Designing a minibinder against a putative enoyl-CoA hydratase

How can a small helical protein grip a surface that mixes acidic side chains, exposed backbone and nonpolar patches? Charged and polar groups need partners to replace the water they lose, while nonpolar groups need a close fit. This was the problem posed by a site on putative enoyl-CoA hydratase 1 from Chryseobacterium. All structures and outcomes described here were computed, and remain plausible predictions untested by experiment.

Target sequence: MIIIHNFNEYKSFEGQIIGTSPWYLIDQNQINLFADATLDHQWIHTDKQRSEDEGPFGSTIAHGYLTLSLIPFLWKQIANVRNVKMEINYGIENFKFGQAVPVNSEVRLQATVRSVNDLKGTIKVIIEARLLIRNQVKPAYIGDVIFLYQFL

Starting binder, 93 residues: QESLREARRRFLEAMRVVNAAREGAADEDDEDSRRELERAREIIRATAALLYNRMENEGSGRYSFWLSYILAQYDDFFTEEEREAYREVLRRQ

Here is the predicted structure of the unmutated complex.
């Protein structure tokens, strides 16, 4: 885990892979909770027997948006940004889902700092998020996430 | 029943081979790698044909998701005639 104390330290990582999170297991219980929270109960996510019988993956799969929604949690396992008055999940750009994530897969976030800009006291950080799947070459997704910060 | 489970196992492995090649993890100059990729393509094509035949014989949309997924991911593995036949059986669902 990397500790970042201020804008200048954050800026020093521009263009670099800043880190990779520990592996995180996505189980059926979490998928079902996400289905309930988002009202997306498509059978490929929630129906084990039908997914095994009729689907291409031999199991249920996580919602793409569940795997995206893990970014704030996984990011905090890579970078601890200190001396922060404000932090906002501001946006997502240039994002494409790739490999489907079967239930009980382990995933981890590989993060690259694309840019760090001071916009009159609000720091805009763009992170390339690449979600890796254990034992798979193709990632679950690649895309940019935008964080806004104000340092103390 | 048994043959479909076996077909899915082969299909999953074939997908891993093709997806790895598409990510640049295969040496296209290596003859064994080219043969493995060719076999994977044929397994995916055979899986689509198997699903199509089952849907035709059963009069059922049971495998519609799987066949649609194959067409979405591997459209370039099929002739126009094959694609038209597969889309037609999907429309009847």
């Amino acid at each position: 885990m990397i500790i970042i104390h201020n804008f200048n330290e954050y800026k020093s990582f521009e263009g670099q892979i800043i880190g990779t999170s520990p592996w995180y297991l996505i189980d059926q219980n979490q998928i079902n909770l996400f289905a309930d929270a988002t009202l997306d109960h498509q059978w490929i996510h929630t129906d084990k027997q039908r997914s095994e019988d009729e689907g291409p993956f031999g199991s249920t799969i996580a919602h793409g948006y569940l795997t995206l929604s893990l970014i704030p949690f996984l990011w905090k396992q890579i970078a601890n940004v200190r001396n922060v008055k404000m932090e906002i999940n501001y946006g997502i750009e240039n994002f494409k889902f790739g490999q489907a994530v079967p239930v009980n897969s382990e995933v981890r976030l590989q993060a690259t700092v694309r840019s760090v800009n001071d916009l009159k006291g609000t720091i805009k950080v763009i992170i390339e998020a690449r979600l890796l799947i254990r034992n798979q070459v193709k990632p679950a997704y690649i895309g940019d996430v935008i964080f806004l910060y104000q340092f103390l | 029943q048994e043959s479909l489970r076996e077909a899915r196992r082969r299909f999953l492995e074939a997908m891993r081979v093709v997806n790895a090649a598409r990510e640049g993890a295969a040496d296209e100059d290596d003859e064994d790698s080219r043969r493995e990729l060719e076999r994977a393509r044929e397994i995916i094509r055979a899986t689509a044909a198997l699903l199509y035949n089952r849907m035709e014989n059963e009069g059922s949309g049971r495998y519609s998701f799987w066949l649609s997924y194959i067409l979405a991911q591997y459209d370039d593995f099929f002739t126009e005639e094959e694609r038209e036949a597969y889309r037609e059986v999907l429309r009847r669902q």

The target offered an acidic helical stretch (Glu52, Asp53, Glu54) leading into a loop (Gly55, Pro56, Phe57). The site also included Trp43, Ile44, Gln99 and a second loop running from Asn135 to Lys138. The binder faced it with helix 1, helix 3 and the loop preceding helix 3. Each candidate carried substitutions in the binder and was compared with the best design so far.

1. The first candidate combined E23H and L37F. Glu23, in helix 1, lay against target Val137 and Lys138, while Leu37, in helix 2, made no lasting contact. Binding under this pair was predicted to be preserved, and the starting binder remained the best design so far. His23 touched only Lys138, Phe37 stayed out of the interface, and binder Ala20 lost contact with Val137. The binder apparently could spare some packing on that valine.

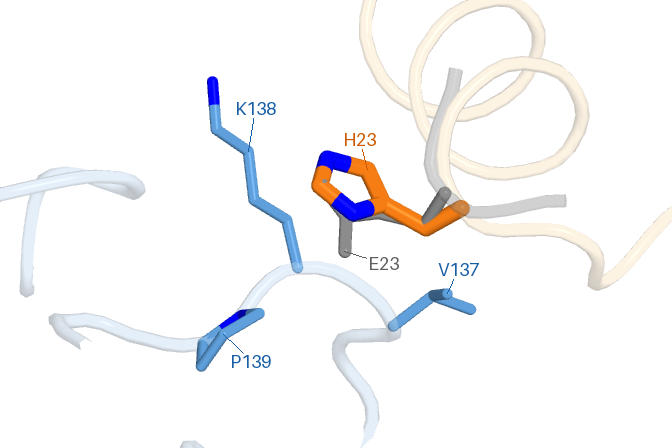
E23H beside target Val137, Lys138 and Pro139, with the old side chain gray, the new one orange and the target blue. These views use one predicted model apiece and draw its polar contacts as dashes; the text goes by what most predictions agree on, which may be fewer bonds.

2. F65Y and D75P both altered helix 3. Phe65 rested on target Trp43, Ile44 and Pro56, whereas Asp75 had no regular partner. The substitutions were neutral with respect to predicted affinity and were not kept. Tyr65 made the same contacts, probably because tyrosine retains the six-membered aromatic ring, and Pro75 remained clear of the target.

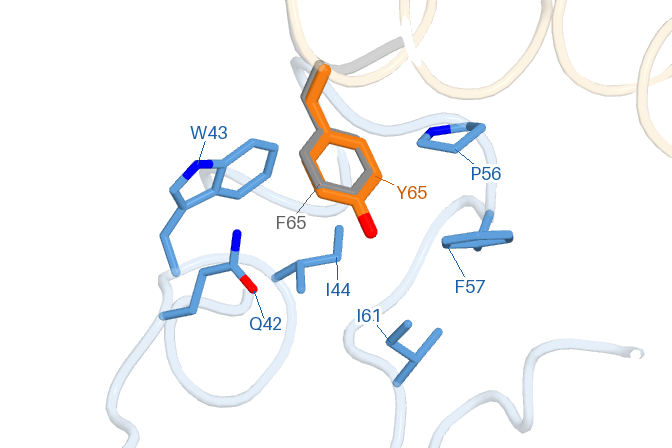
F65Y with target Trp43, Ile44 and Pro56.

3. E23T was paired with R62W. Glu23 touched target Val137 and Lys138, and Arg62, in the loop before helix 3, formed salt bridges with target Asp53 and Glu54. The pair was a large predicted loss for binding and was discarded. The candidate could not be placed reliably on the target. Tryptophan cannot replace a positive charge beside carboxylates, although Thr23 may also have contributed.

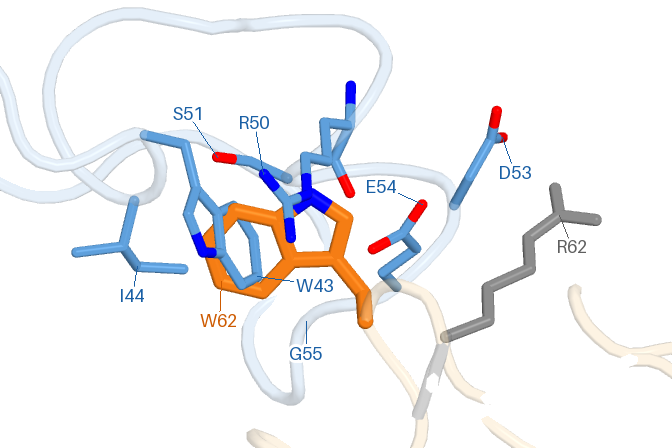
R62W overlaid on the earlier pose, near target Asp53 and Glu54.

4. Next came R8N and Y63F. Arg8, in helix 1, hydrogen-bonded to the backbone of target Glu52, Asp53 and Gly55, and the loop residue Tyr63 leaned on target Glu54. Predicted binding was severely impaired, so neither was retained. No dependable arrangement of the complex emerged. Asparagine probably lacked the reach to serve those backbone carbonyls, but the effect of removing the tyrosine hydroxyl could not be separated out.

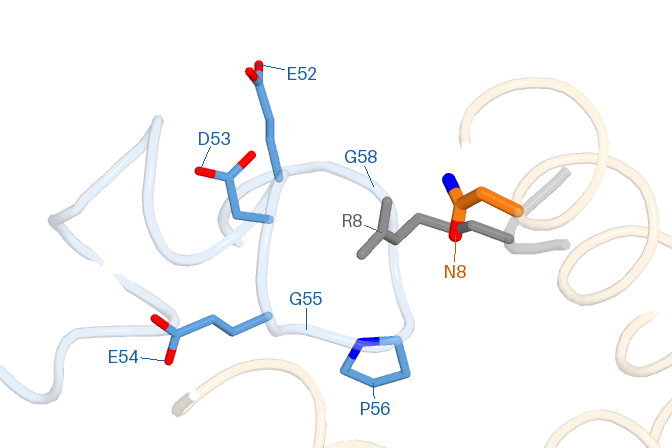
R8N overlaid on the earlier pose, near target Glu52, Asp53 and Gly55.

5. E23K and A25R changed the end of helix 1 and the following loop. Both original residues touched target Val137, and Glu23 also met Lys138. The substitutions sharply reduced predicted affinity and were dropped. Lys23 packed on Val137 and gained a hydrogen bond to its backbone, but no longer met Lys138, while Arg25 and binder Ala20 lost touch with Val137. Added positive charge near the target's lysine may have been unfavorable. A new hydrogen bond did not guarantee a better design.

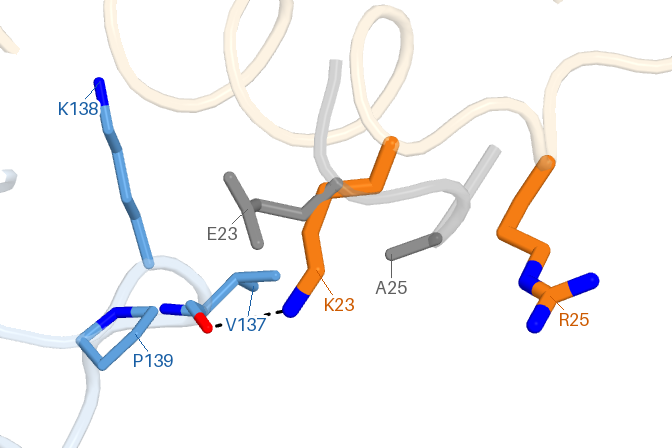
E23K and A25R beside target Val137, Lys138 and Pro139.

6. R8A and R16G both fell in helix 1. Arg8 bonded to the target backbone around Asp53, while Arg16 only grazed target Gln136. This combination was a major loss for modelled binding and was set aside. Its position on the target was uncertain. Alanine has no side-chain hydrogen-bond donor, and glycine tends to destabilize a helix, so either could have done harm.

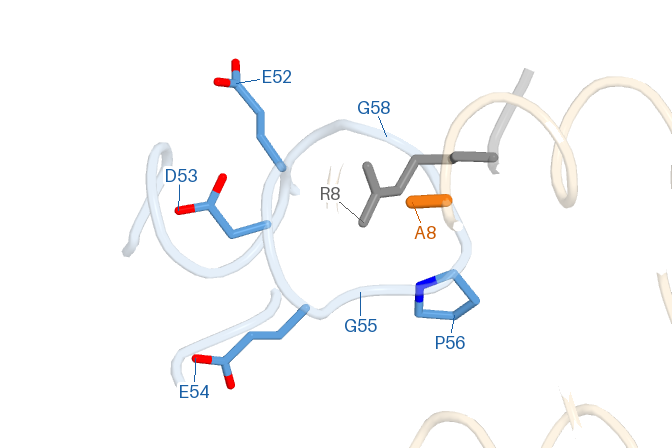
R8A with target Glu52, Asp53 and Gly55.

7. R8T and R62W replaced the arginine bonded to the target backbone and the one paired with target Asp53 and Glu54. Binding was predicted to be greatly impaired, and the best design so far stood. No convincing complex was found. The likely reason was that the acidic stretch had lost both of its positively charged partners.

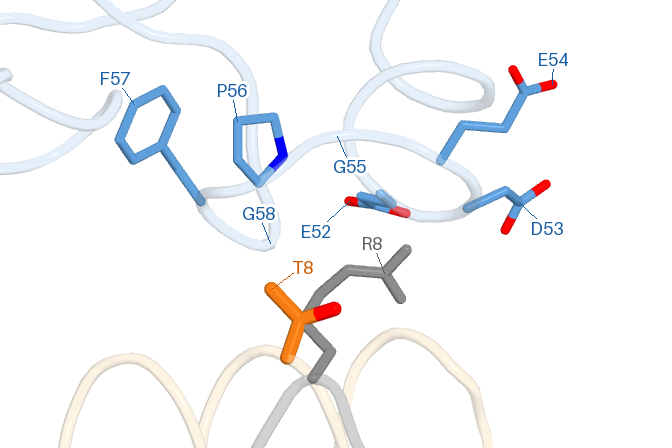
R8T with target Glu52, Asp53 and Gly55.

8. R62N was combined with W66H. Arg62 supplied the salt bridges, and Trp66, in helix 3, covered target Gly55 and Pro56. The substitutions strongly reduced computed affinity and were rejected. The binder had no well-defined placement. Asparagine is short and uncharged, and histidine offers a smaller, more polar face than tryptophan, so both ionic pairing and packing may have suffered.

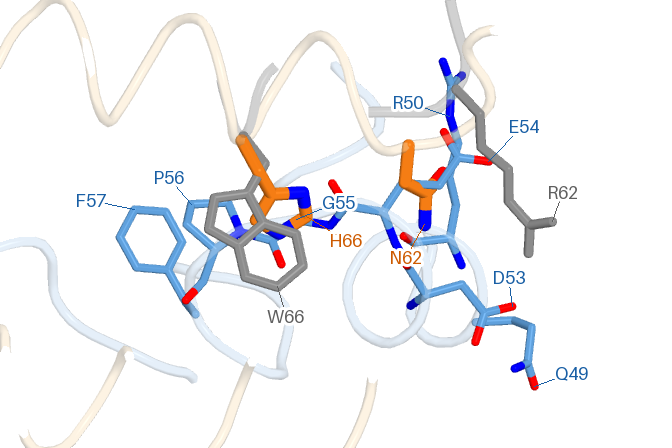
R62N and W66H overlaid on the earlier pose, near target Asp53, Glu54, Gly55 and Pro56.

9. R8Q and F11M altered neighboring turns of helix 1, where Arg8 held the target backbone and Phe11 touched target Pro56. The pair was a heavy predicted loss for binding and went no further. The geometry of the complex was unresolved. Glutamine can donate hydrogen bonds but lacks arginine's length and charge. The repeated losses implicated Arg8, although it was never changed alone.

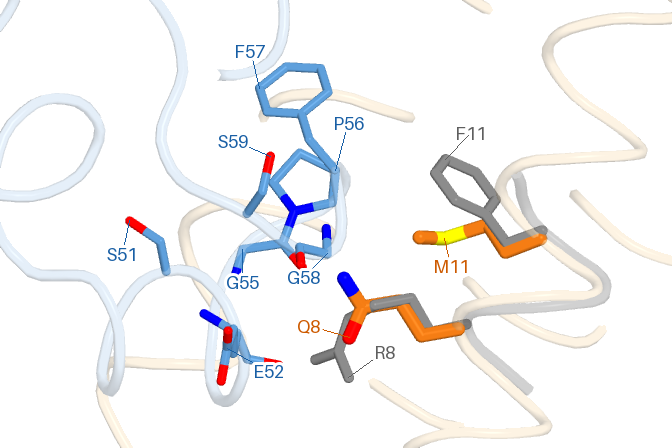
R8Q and F11M overlaid on the earlier pose, near target Glu52, Gly55 and Pro56.

10. Y63H and Y69I replaced the tyrosine on target Glu54 and the helix 3 tyrosine on target Pro56 and Phe57. Modelled binding was much impaired, and neither was carried forward. No trustworthy placement resulted. Isoleucine may have been unable to cover the proline and phenylalanine as a flat ring did, though His63 could have shared responsibility.

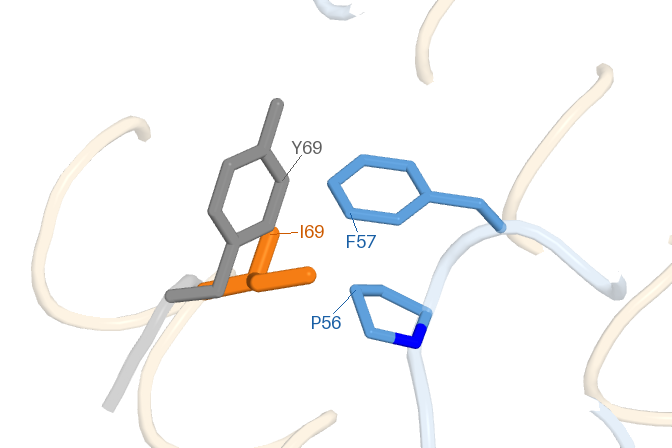
Y69I overlaid on the earlier pose, beside target Pro56 and Phe57.

11. This candidate carried R16L and W66V. Arg16 brushed target Gln136, and Trp66 lay over target Gly55 and Pro56. The substitutions greatly reduced expected affinity and were not adopted. The binder could not be positioned with confidence. Valine is nonpolar, but was probably too short to cover this flat piece of loop. The part played by Leu16 was unknown.

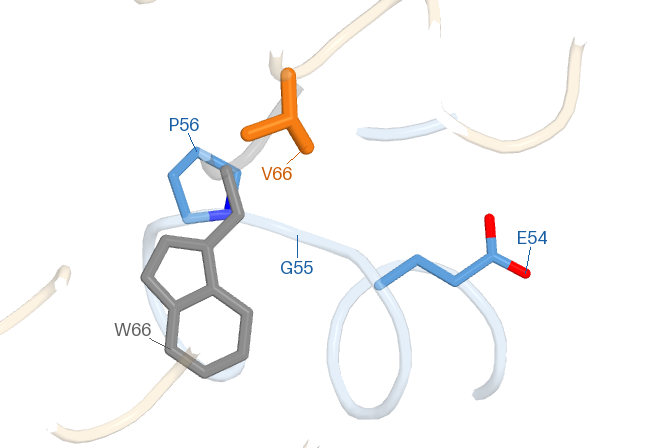
W66V with target Glu54, Gly55 and Pro56.

12. E23L and F65I changed the glutamate beside target Val137 and Lys138 and the ring on target Trp43, Ile44 and Pro56. Together they were a large predicted loss for binding and were discarded. No reliable structure of the complex emerged. Since tyrosine had been tolerated at position 65, shape may have mattered more than hydrophobicity there, although Leu23 was also a possible cause.

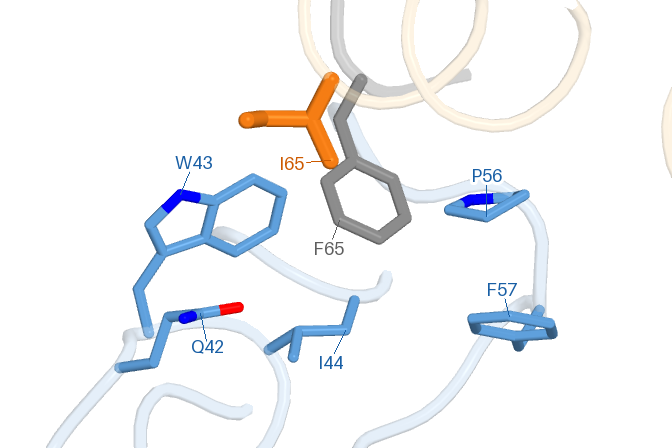
F65I with target Trp43, Ile44 and Pro56.

13. L4V was paired with W66F. Leu4, early in helix 1, only skimmed target Asp53, and Trp66 covered target Gly55 and Pro56. Predicted binding was improved, and this candidate became the best design so far. Both new residues kept their predecessors' contacts, while binder Phe11 left Pro56 and binder Ala20 left Val137. Phenylalanine may have fitted the loop more neatly, offering a nonpolar ring that neither histidine nor valine supplied. The contacts did not explain the gain, however, and Val4 may have contributed.

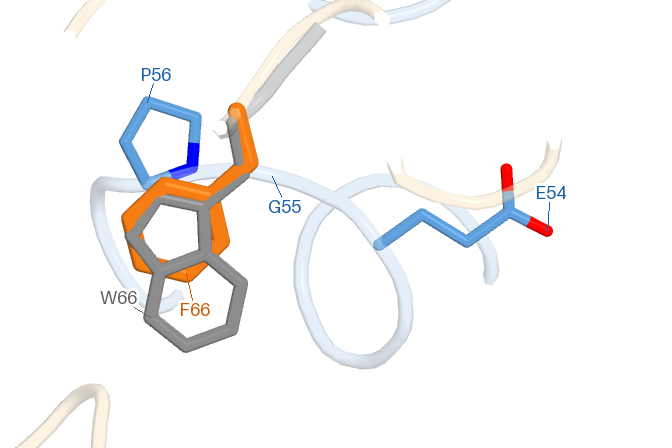
W66F with target Glu54, Gly55 and Pro56.

14. E2I and E23H were added to that design. Glu2, near the amino terminus, had no persistent contact, and Glu23 touched target Val137 and Lys138. The substitutions enhanced predicted affinity, and both joined the best design so far. Ile2 stayed off the target, and His23 packed only on Lys138. The contacts offered no clear reason. E23H had been part of a neutral pair in the first candidate, so the gain could have come from Ile2 or depended on the altered background.

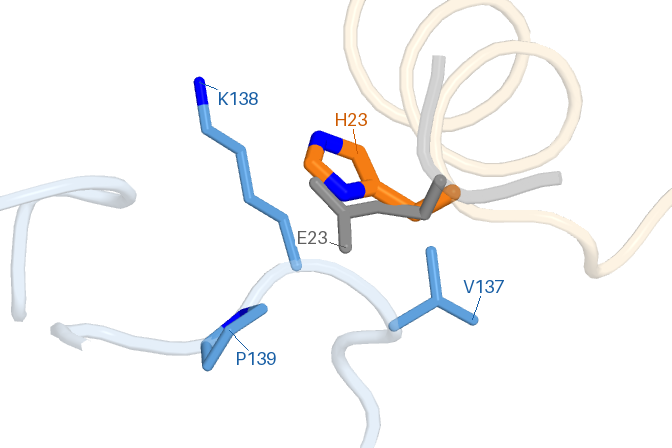
E23H beside target Val137, Lys138 and Pro139.

15. N19F was combined with R62A. Asn19, in helix 1, hydrogen-bonded to target Gln99 and touched Lys138, while Arg62 by now paired only with target Glu54. The combination was a severe loss for predicted binding and was not kept. Phe19 packed on Val137 and Lys138 without the hydrogen bond, and Ala62 touched Glu54 without the salt bridge. Binder His23 also left Lys138, and binder Arg16 lost a hydrogen bond it had acquired to the backbone of target Asn135. Nonpolar contact apparently could not compensate for these losses.

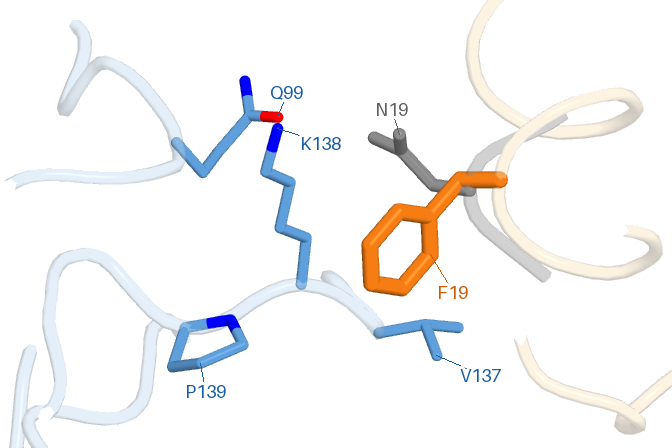
N19F with target Gln99, Val137 and Lys138.

16. Y63K and F65H replaced the rings resting on target Glu54 and on target Trp43, Ile44 and Pro56, respectively. Binding was predicted to be badly impaired, leaving the best design so far unchanged. The complex had no dependable geometry, even though lysine might have paired with Glu54. Histidine was plausibly too small and polar for the nonpolar patch, but the two effects were not separated.

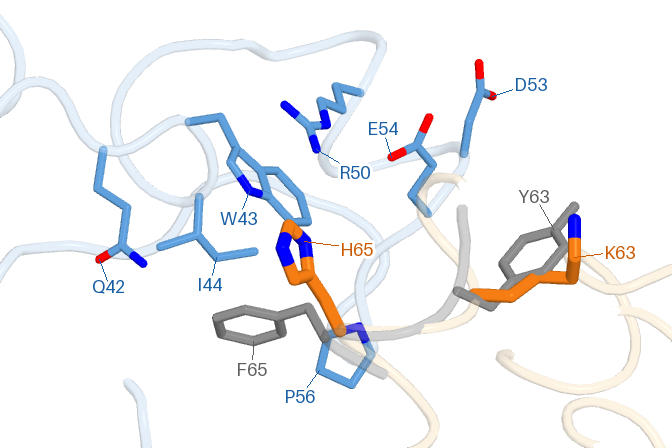
F65H and Y63K overlaid on the earlier pose, near target Trp43, Ile44, Glu54 and Pro56.

The best design overall was candidate 14, carrying E2I, L4V, E23H and W66F. It was predicted to bind far better than the starting binder, and its interface was modelled with confidence.

Final sequence: QISVREARRRFLEAMRVVNAARHGAADEDDEDSRRELERAREIIRATAALLYNRMENEGSGRYSFFLSYILAQYDDFFTEEEREAYREVLRRQ

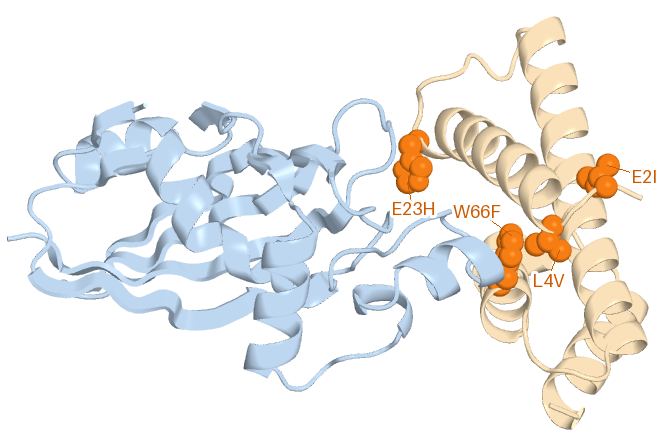
The final complex, with the target pale blue, the binder pale orange and the side chains that differ from the start as orange spheres.

Because every candidate carried paired substitutions, the preferences at individual positions remained inferences. At the target's acidic stretch, the predictions favored long, positively charged side chains: binder Arg8 for the backbone of Glu52, Asp53 and Gly55, and binder Arg62 for the Glu54 carboxylate, with binder Tyr63 alongside. Around target Pro56 they favored aromatic rings: phenylalanine or tyrosine at binder position 65, phenylalanine at 66 and tyrosine at 69, with binder Leu12 against target Phe57. Across the rest of the site, they favored keeping binder Asn19 bonded to target Gln99 and binder Arg16 to the Asn135 backbone, and accommodated histidine at position 23 beside target Lys138.

The predictions argued against replacing Arg8 or Arg62 with uncharged residues, exchanging the helix 3 rings for histidine or branched aliphatic side chains, and placing lysine and arginine together at positions 23 and 25.